# Nanobody swaps against a bacterial gamma-glutamylcyclotransferase

The nanobody covers a largely helical surface of gamma-glutamylcyclotransferase from Gammaproteobacteria, where aromatic and leucine side chains lie among charged residues. All structures and outcomes here are computed, and none comes from an assay.

Target sequence: MTPNSAPRLALFAYGSLRERKVQRWLFGRAVPATPDSVQGACCRWVDDLDADLFRLTGQRGYPMLWLDANTPTCIDGERLRLSAAGLQRADAYEGDAYRREVVQLRSGHRAWVYVEARRARR

Starting nanobody: QVQLVESVGGLVQPGDSLRLSCAASGPIEGIRVIAWFRQVPGKEREFVSHILKNGLTNYADSVEGRFTISRDSAKRTVYLQMNTLAPEDTAAYYCAAGSRSGMFSYVASGYSSWGQGTLVTVSS

In silico complex, binder last:
């Protein structure tokens, strides 16, 4: 077990955290981002007409992802390079509807991904 | 019902500091976040800062590094220390309490309890 240290992984973003507007608001600046994808994942859209959500994100809802090793589906997104503080802000932004999992992306990079908190891994 | 009372705001000069307080009373057990929002006439309320139950704090980009939110749990009071004030900080400031997490802790519709607001004016 690695005591008191772990490599800081990128965050794979597939929703509003990809938006430069959201990044600037949440992190104080746009962050380095590189296209990538997650294989073996499903994603659903949750419609939400909240006017404040739209002002914040430019979207009328948000995506929810879950991992499913049996599907050939890939979900496109971006690897974000965040500081430890940035990752904590992302956690607060995503909230308890999500949890973080480590995945290997199609590029071979390992990254955090936010997945639906109450959905069992398949 | 949770009640929130903001301190009196004020008229200050550019570069000045001002500290706002928000005293909470009533049934606070379900409150997960206390926030400051601000509103310029003719615009929507915008997020300034919040403090979560676990002590984590977040700030709007426009105030990061200048404003600090803090909590005194014994007094059930949340503070907003506003440093290096500028004319664009002129607004009515509102304290709010809510039970919703995630994206909704950054937007006004995620908050169920609100103070009456207090005016902060920074002369131009």
């Amino acid at each position: 077990m690695t005591p008191n240290s772990a490599p800081r992984l990128a965050l794979f973003a597939y929703g509003s955290l990809r938006e430069r507007k959201v990044q600037r608001w949440l992190f104080g600046r746009a962050v380095p981002a590189t296209p990538d994808s997650v294989q073996g994942a499903c994603c659903r859209w949750v419609d939400d007409l909240d006017a404040d959500l739209f002002r914040l994100t430019g979207q009328r809802g948000y995506p929810m992802l879950w991992l499913d090793a049996n599907t050939p589906t890939c979900i496109d997104g971006e690897r974000l390079r965040l500081s430890a503080a940035g990752l904590q802000r992302a956690d607060a932004y995503e909230g308890d509807a999500y949890r973080r999992e480590v995945v290997q992306l199609r590029s071979g990079h390992r990254a955090w991904v936010y997945v639906e908190a109450r959905r069992a891994r398949r | 019902q949770v009640q929130l009372v903001e301190s009196v705001g004020g008229l200050v000069q550019p570069g000045d500091s001002l500290r706002l307080s928000c005293a909470a009373s009533g049934p606070i057990e379900g409150i997960r976040v206390i926030a400051w929002f601000r509103q310029v006439p003719g615009k929507e309320r915008e997020f300034v800062s919040h403090i979560l139950k676990n002590g984590l704090t977040n700030y709007a980009d426009s105030v990061e590094g200048r404003f600090t939110i803090s909590r005194d749990s014994a007094k059930r009071t949340v503070y907003l220390q506003m440093n290096t004030l500028a004319p664009e900080d002129t607004a009515a400031y509102y304290c709010a309490a809510g039970s919703r997490s995630g994206m909704f802790s950054y937007v006004a519709s995620g908050y169920s309890s609100w103070g009456q607001g207090t005016l902060v004016t920074v002369s131009s």

Residues are numbered sequentially along each chain, not by an antibody scheme. Every swap is in the binder, and each variant is compared with the parent sequence, the best design so far.

## N58E/G102H/F104H/V107M

What is the expected outcome of N58E/G102H/F104H/V107M? Weaker binding is predicted. No reliable pose emerges. In the parent's CDR3, F104 rests against target D50 and V107 against target D52 and L56, while G102, like N58 in CDR2, only grazes the surface. Crowding is plausible, but no single swap can be blamed.

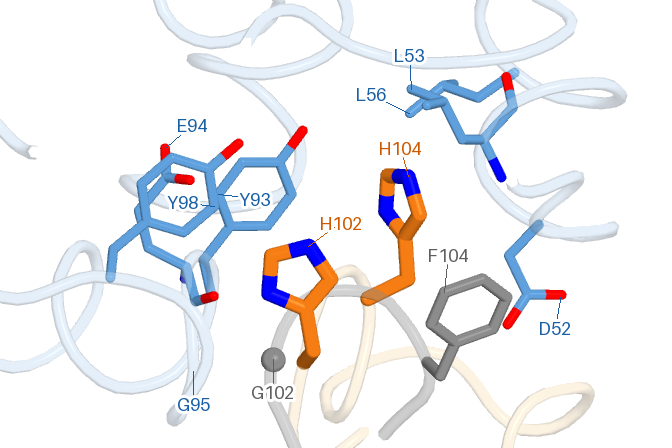
G102H and F104H near target L53, Y93 and E94, with old side chains gray, new ones orange and target residues blue. Here and below, any dashes link polar atoms that lie close in one sampled model; the description keeps to bonds found in a majority of the models.

## Y106E

Does Y106E help binding, or is it a liability? It is a predicted liability, leaving no dependable pose. Binder Y106 lies against target W25, L26 and Y93. Glutamate probably suits this greasy patch poorly because it replaces a broad ring with a charge that prefers water.

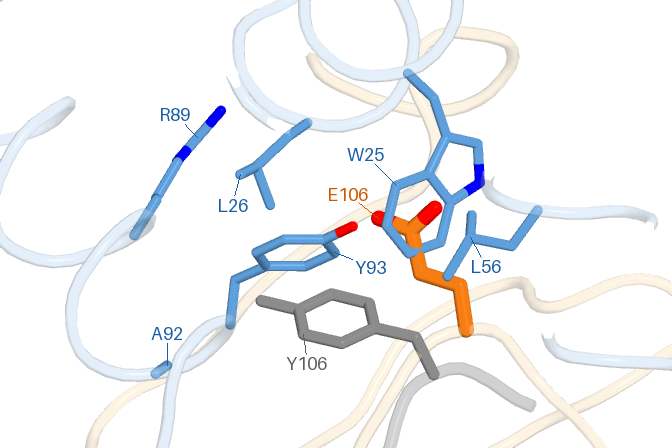
Y106E overlaid on the parent's pose, near target W25, L26 and Y93.

## N58L/R100G/S101G/G110D

How does N58L/R100G/S101G/G110D change predicted affinity? It probably lowers it. The model cannot place this variant with confidence. Binder S101 hydrogen-bonds to target D96 in the parent, whereas the other positions make little or no contact. Removing its hydroxyl and loosening CDR3 with glycines could both contribute.

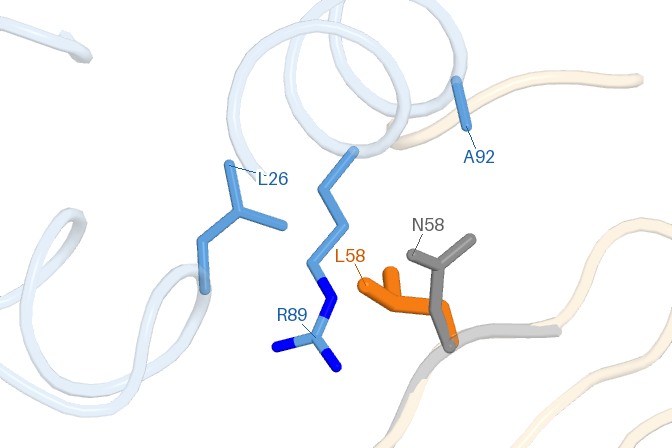
N58L overlaid on the parent's pose, near target L26, R89 and A92.

## Y106F

Does Y106F make a better or a worse binder? A better one, by prediction, and it becomes the parent sequence. The ring keeps target W25, L26 and Y93 and also reaches R89 and A92. In CDR2, binder L52 and L56 settle against target A92, although some contacts elsewhere lapse. Dropping the hydroxyl likely lets the ring sit more comfortably in nonpolar surroundings.

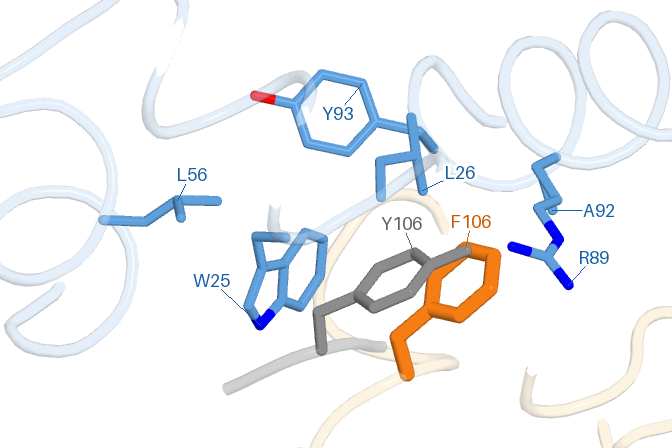
Y106F among target W25, L26, R89, A92 and Y93.

## R32H/N58F/M103I/A108P

What should we expect from R32H/N58F/M103I/A108P? Predicted binding improves, so all four swaps carry forward. The pose shifts. Binder F58 gives up asparagine's hydrogen bond to target R89 but packs against both R89 and L26. Binder I103 keeps target L53 and L56, and the backbones of binder T57 and G102 now bond to target R89 and Y93, respectively. Binder H32 loses the salt bridge to target D96, and P108 hardly meets the target. The credit belongs to the set.

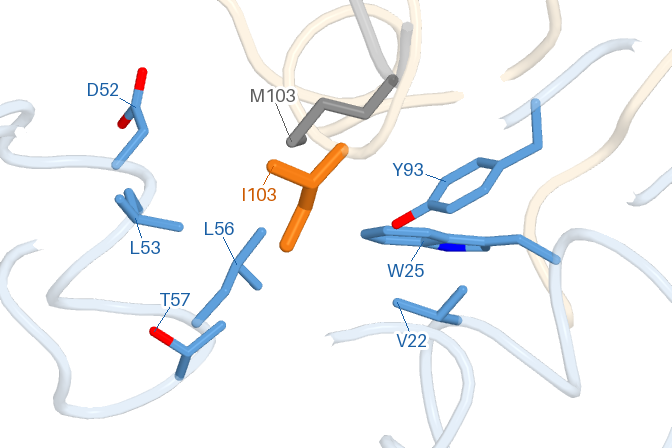
M103I near target W25, L53, L56 and Y93.

## S99E

Is S99E an asset or a liability? A large liability, the model predicts. Neither side chain at this CDR3 position holds a target contact, yet the backbone bonds of binder T57 and G102 disappear as other contacts form. The effect seems indirect, perhaps through loop shape or repulsion from nearby target acids.

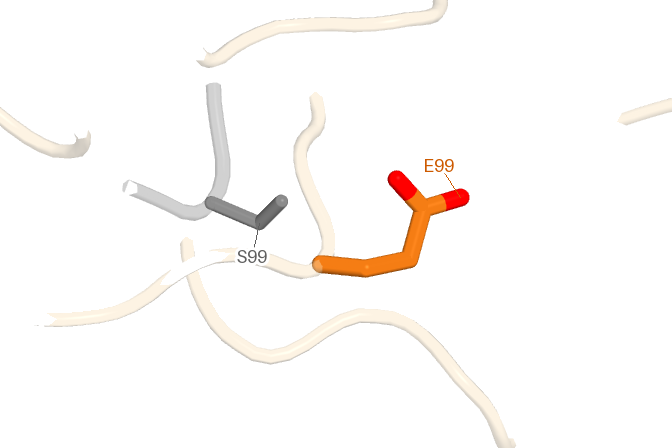
S99E, with no target residue close enough to draw.

## T57I/F58W/G102L/F106Y

What does T57I/F58W/G102L/F106Y do to computed affinity? It probably lowers it sharply, and no credible pose remains. The variant enlarges binder G102, whose backbone bonds to target Y93, alters both CDR2 residues that meet target R89, and restores the less favored tyrosine at 106. Their separate costs are unknown.

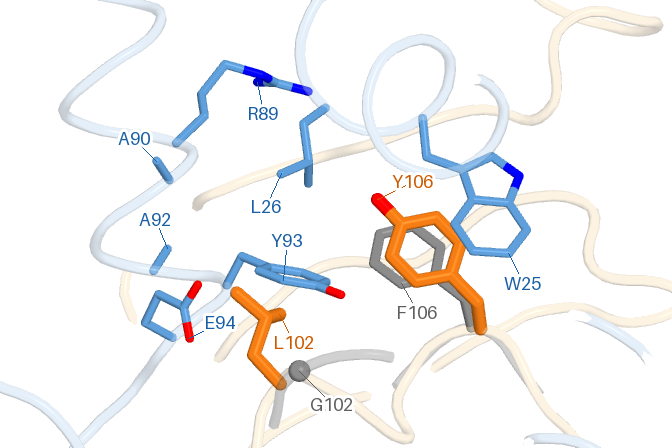
F106Y and G102L overlaid on the parent's pose, near target W25, L26, A92 and Y93.

## T57D

Is the binder better or worse with T57D? Neither: predicted binding stays comparable, and the parent is kept. Both residues hydrogen-bond to target R89 through their backbone, which may explain why the side chain matters little here.

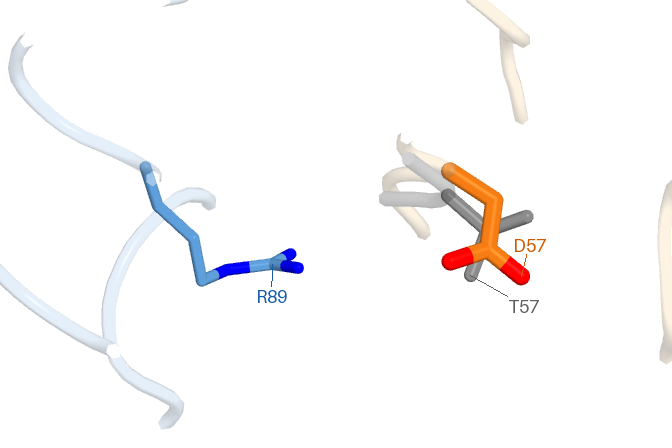
T57D beside target R89.

## S101T

What binding outcome is expected from S101T? Diminished binding, by prediction. Serine only brushes target Y93, E94 and G95, while threonine packs against target D96 and hydrogen-bonds to it. Meanwhile, binder F47 leaves target W25, F58 leaves target L26, and T57 loses its bond to target R89. The local gain appears to cost more elsewhere.

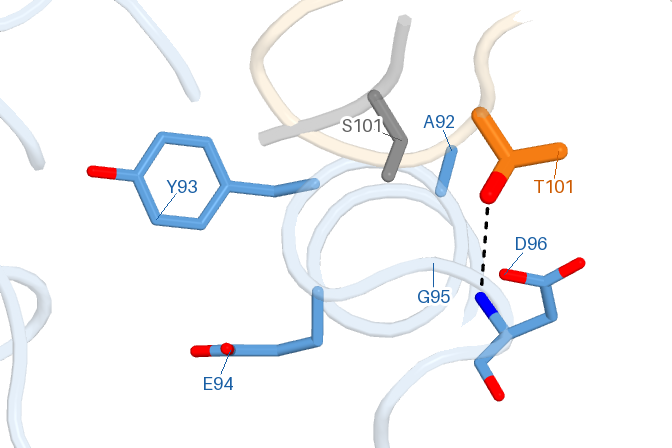
S101T near target E94, G95 and D96.

## Y59S

Does Y59S help or hinder binding? It is predicted to hinder it. Binder Y59 scarcely touches target W25, and serine scarcely touches target R89. However, the pose moves, and binder F47, T57 and F58 lose the same contacts as with S101T. The ring may support CDR2 more than it binds the target.

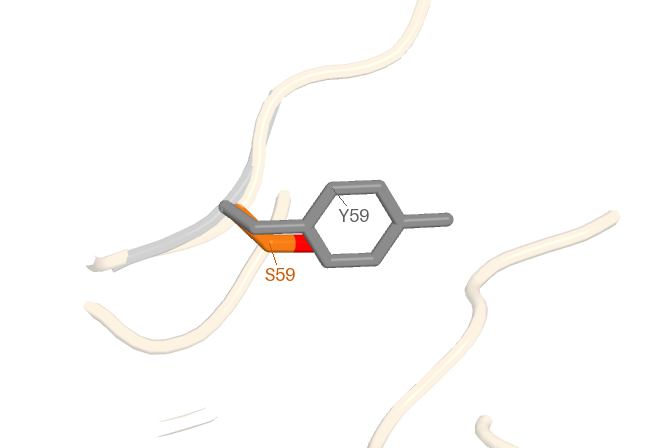
Y59S with the old binder overlaid on the new pose and no target residue close enough to draw.

## F106I

How does F106I affect modelled affinity? It probably reduces it greatly. Isoleucine keeps target W25 and picks up target L56 but loses L26 and Y93, and binder V107 lets go of target L56. Being hydrophobic is apparently not enough, as the patch seems to need a ring's reach and flat shape.

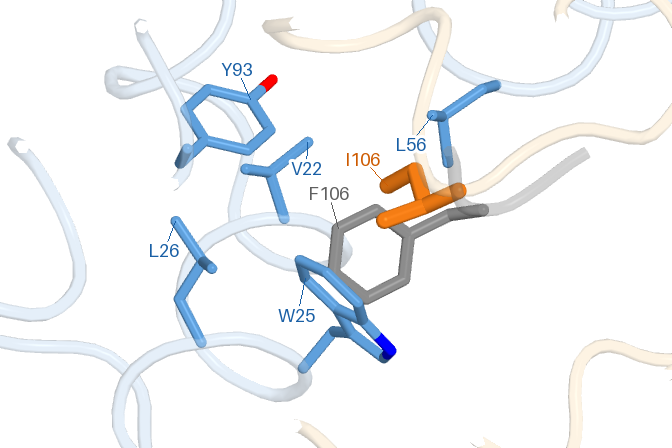
F106I among target W25, L26, L56 and Y93.

## T57Y/F104L/F106L/P108F

Does T57Y/F104L/F106L/P108F yield a better or a worse binder? A much worse one, in the model. Binder Y57 loses the bond to target R89, L104 trades target D50 and L53 for Y62, and L106 no longer reaches target L26. Binder F108 gains a backbone bond to target D50, but S109 loses its own to target D52. The damage cannot be assigned to one swap.

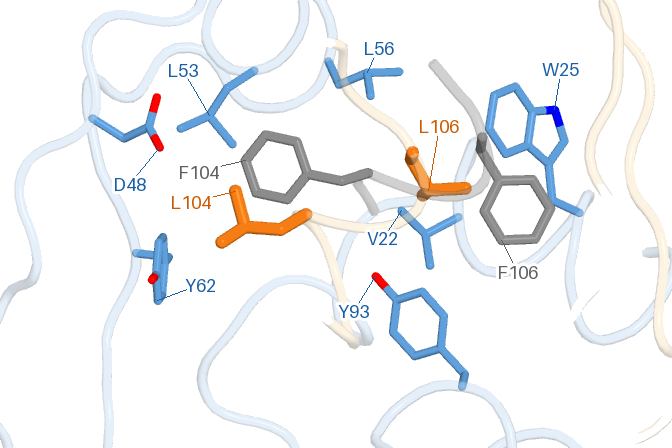
F106L and F104L near target W25, L53, Y62 and Y93.

## S105A

What is the expected outcome of S105A? Stronger binding is predicted, and this variant becomes the parent sequence. Neither residue at this CDR3 position makes a lasting target contact, so the contacts do not explain the gain.

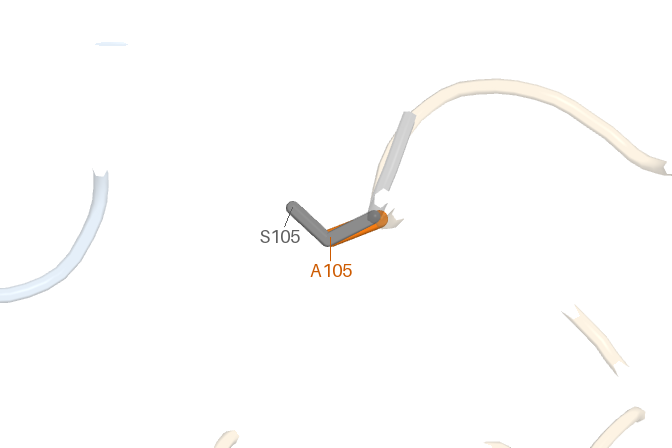
S105A, with no target residue near enough to show.

## T57N/F106P/V107A/P108R

Is T57N/F106P/V107A/P108R a benefit or a liability? A severe predicted liability, with no trustworthy pose. Proline removes the ring lying on target W25, L26 and Y93, and alanine shortens the side chain meeting target D52 and L56. Lost packing is a likely cause, though the swaps are not separated.

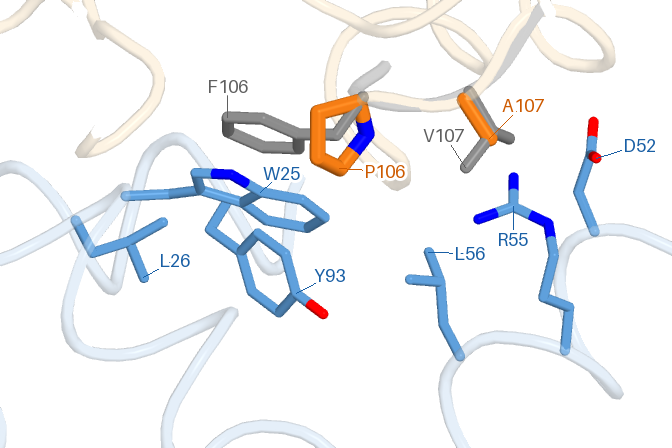
F106P and V107A overlaid on the parent's pose, near target W25, D52, L56 and Y93.

## H32R/V33A/T57D/Y59F

How does H32R/V33A/T57D/Y59F shift predicted affinity? It probably raises it, and all four swaps are kept. In CDR1, the restored R32 hydrogen-bonds to the backbone of target A92, where histidine had no steady contact, and A33 stays off the target. Binder D57 keeps the bond to target R89, and F59 preserves a ring. Binder I103 and F106 lose target L53 and L26, respectively. Arginine's reach may help, but it is not tested alone.

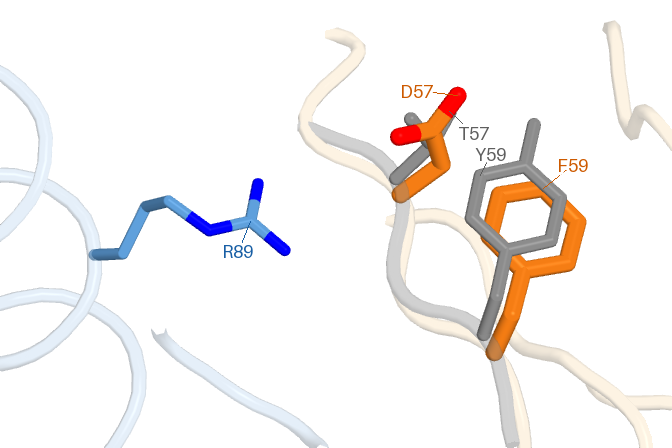
T57D and Y59F, shown with target R89.

## F58N

Does F58N leave a better or a worse binder? A worse one, by prediction. Asparagine hydrogen-bonds to target R89 but gives up the ring's packing on R89 and L26, although binder F106 regains target L26. This single swap suggests that nonpolar coverage here is worth more than a hydrogen bond.

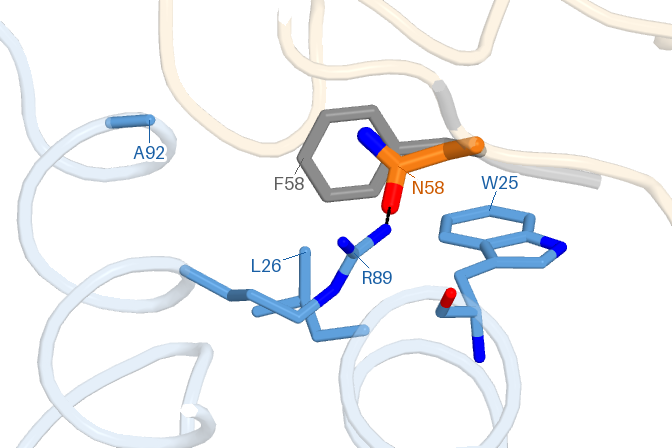
F58N near target W25, L26, R89 and A92.

## L52V/L56Y/G102E/F106Q

What outcome is expected of L52V/L56Y/G102E/F106Q? Far weaker binding is predicted, and the model finds no convincing pose. Binder L52 and L56 only skim the target around A92. Glutamate adds bulk and charge where binder G102 bonds to target Y93, and glutamine replaces the ring on target W25 and Y93. Either could be costly.

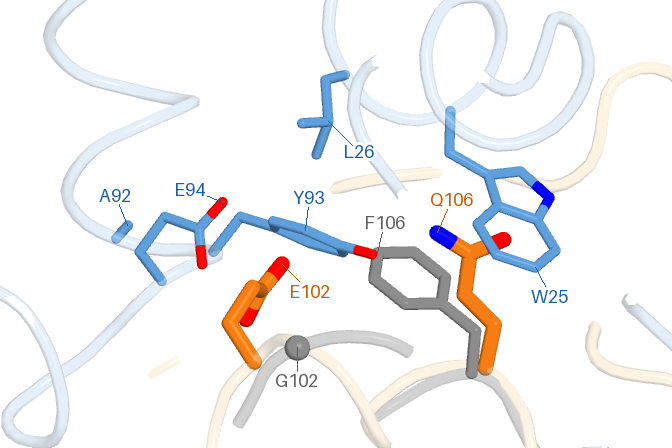
F106Q and G102E overlaid on the parent's pose, near target W25, Y93 and E94.

## The resulting design

The best design is the H32R/V33A/T57D/Y59F variant, which has a confidently modelled interface and is predicted to bind far better than the start. Its net swaps are V33A/T57D/N58F/Y59F/M103I/S105A/Y106F/A108P.

Final sequence: QVQLVESVGGLVQPGDSLRLSCAASGPIEGIRAIAWFRQVPGKEREFVSHILKNGLDFFADSVEGRFTISRDSAKRTVYLQMNTLAPEDTAAYYCAAGSRSGIFAFVPSGYSSWGQGTLVTVSS

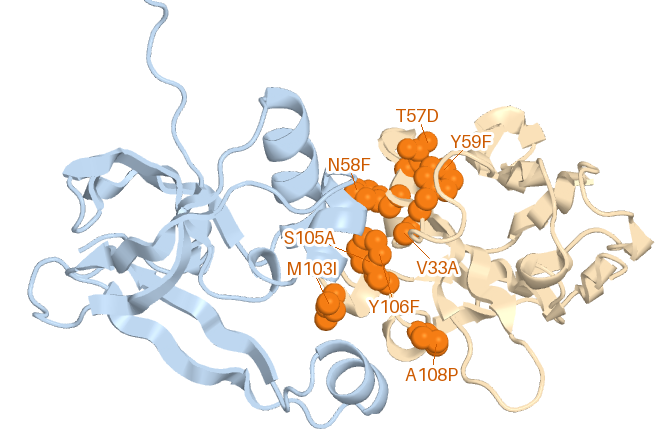
The final complex, with the target pale blue, the binder pale orange and side chains that differ from the start as orange spheres.

## What this target wants

The predictions favor nonpolar coverage of target W25, L26, L56 and Y93. The clearest preferences are phenylalanine at binder 106, against target W25 and Y93, and at binder 58, against target L26 and R89. Binder I103, F104 and V107 extend the packing over target L53 and L56, though none is tested alone.

Polar contacts surround this core. The backbones of binder G102 and I103 bond to target Y93, and that of binder 57, as threonine or aspartate, to target R89. Binder S109 bonds to target D50 and D52, and R32 to target A92. Binder E44, D61 and R100 form salt bridges with target R55, R24 and D48, respectively.

The predictions also favor serine over threonine at binder 101, alanine at 105 and a ring at 59. They argue against glutamate at binder 99, asparagine at 58 and nonaromatic residues at 106. Glycine is the cautious choice at 102, where larger residues appear only in combinations predicted to bind less well.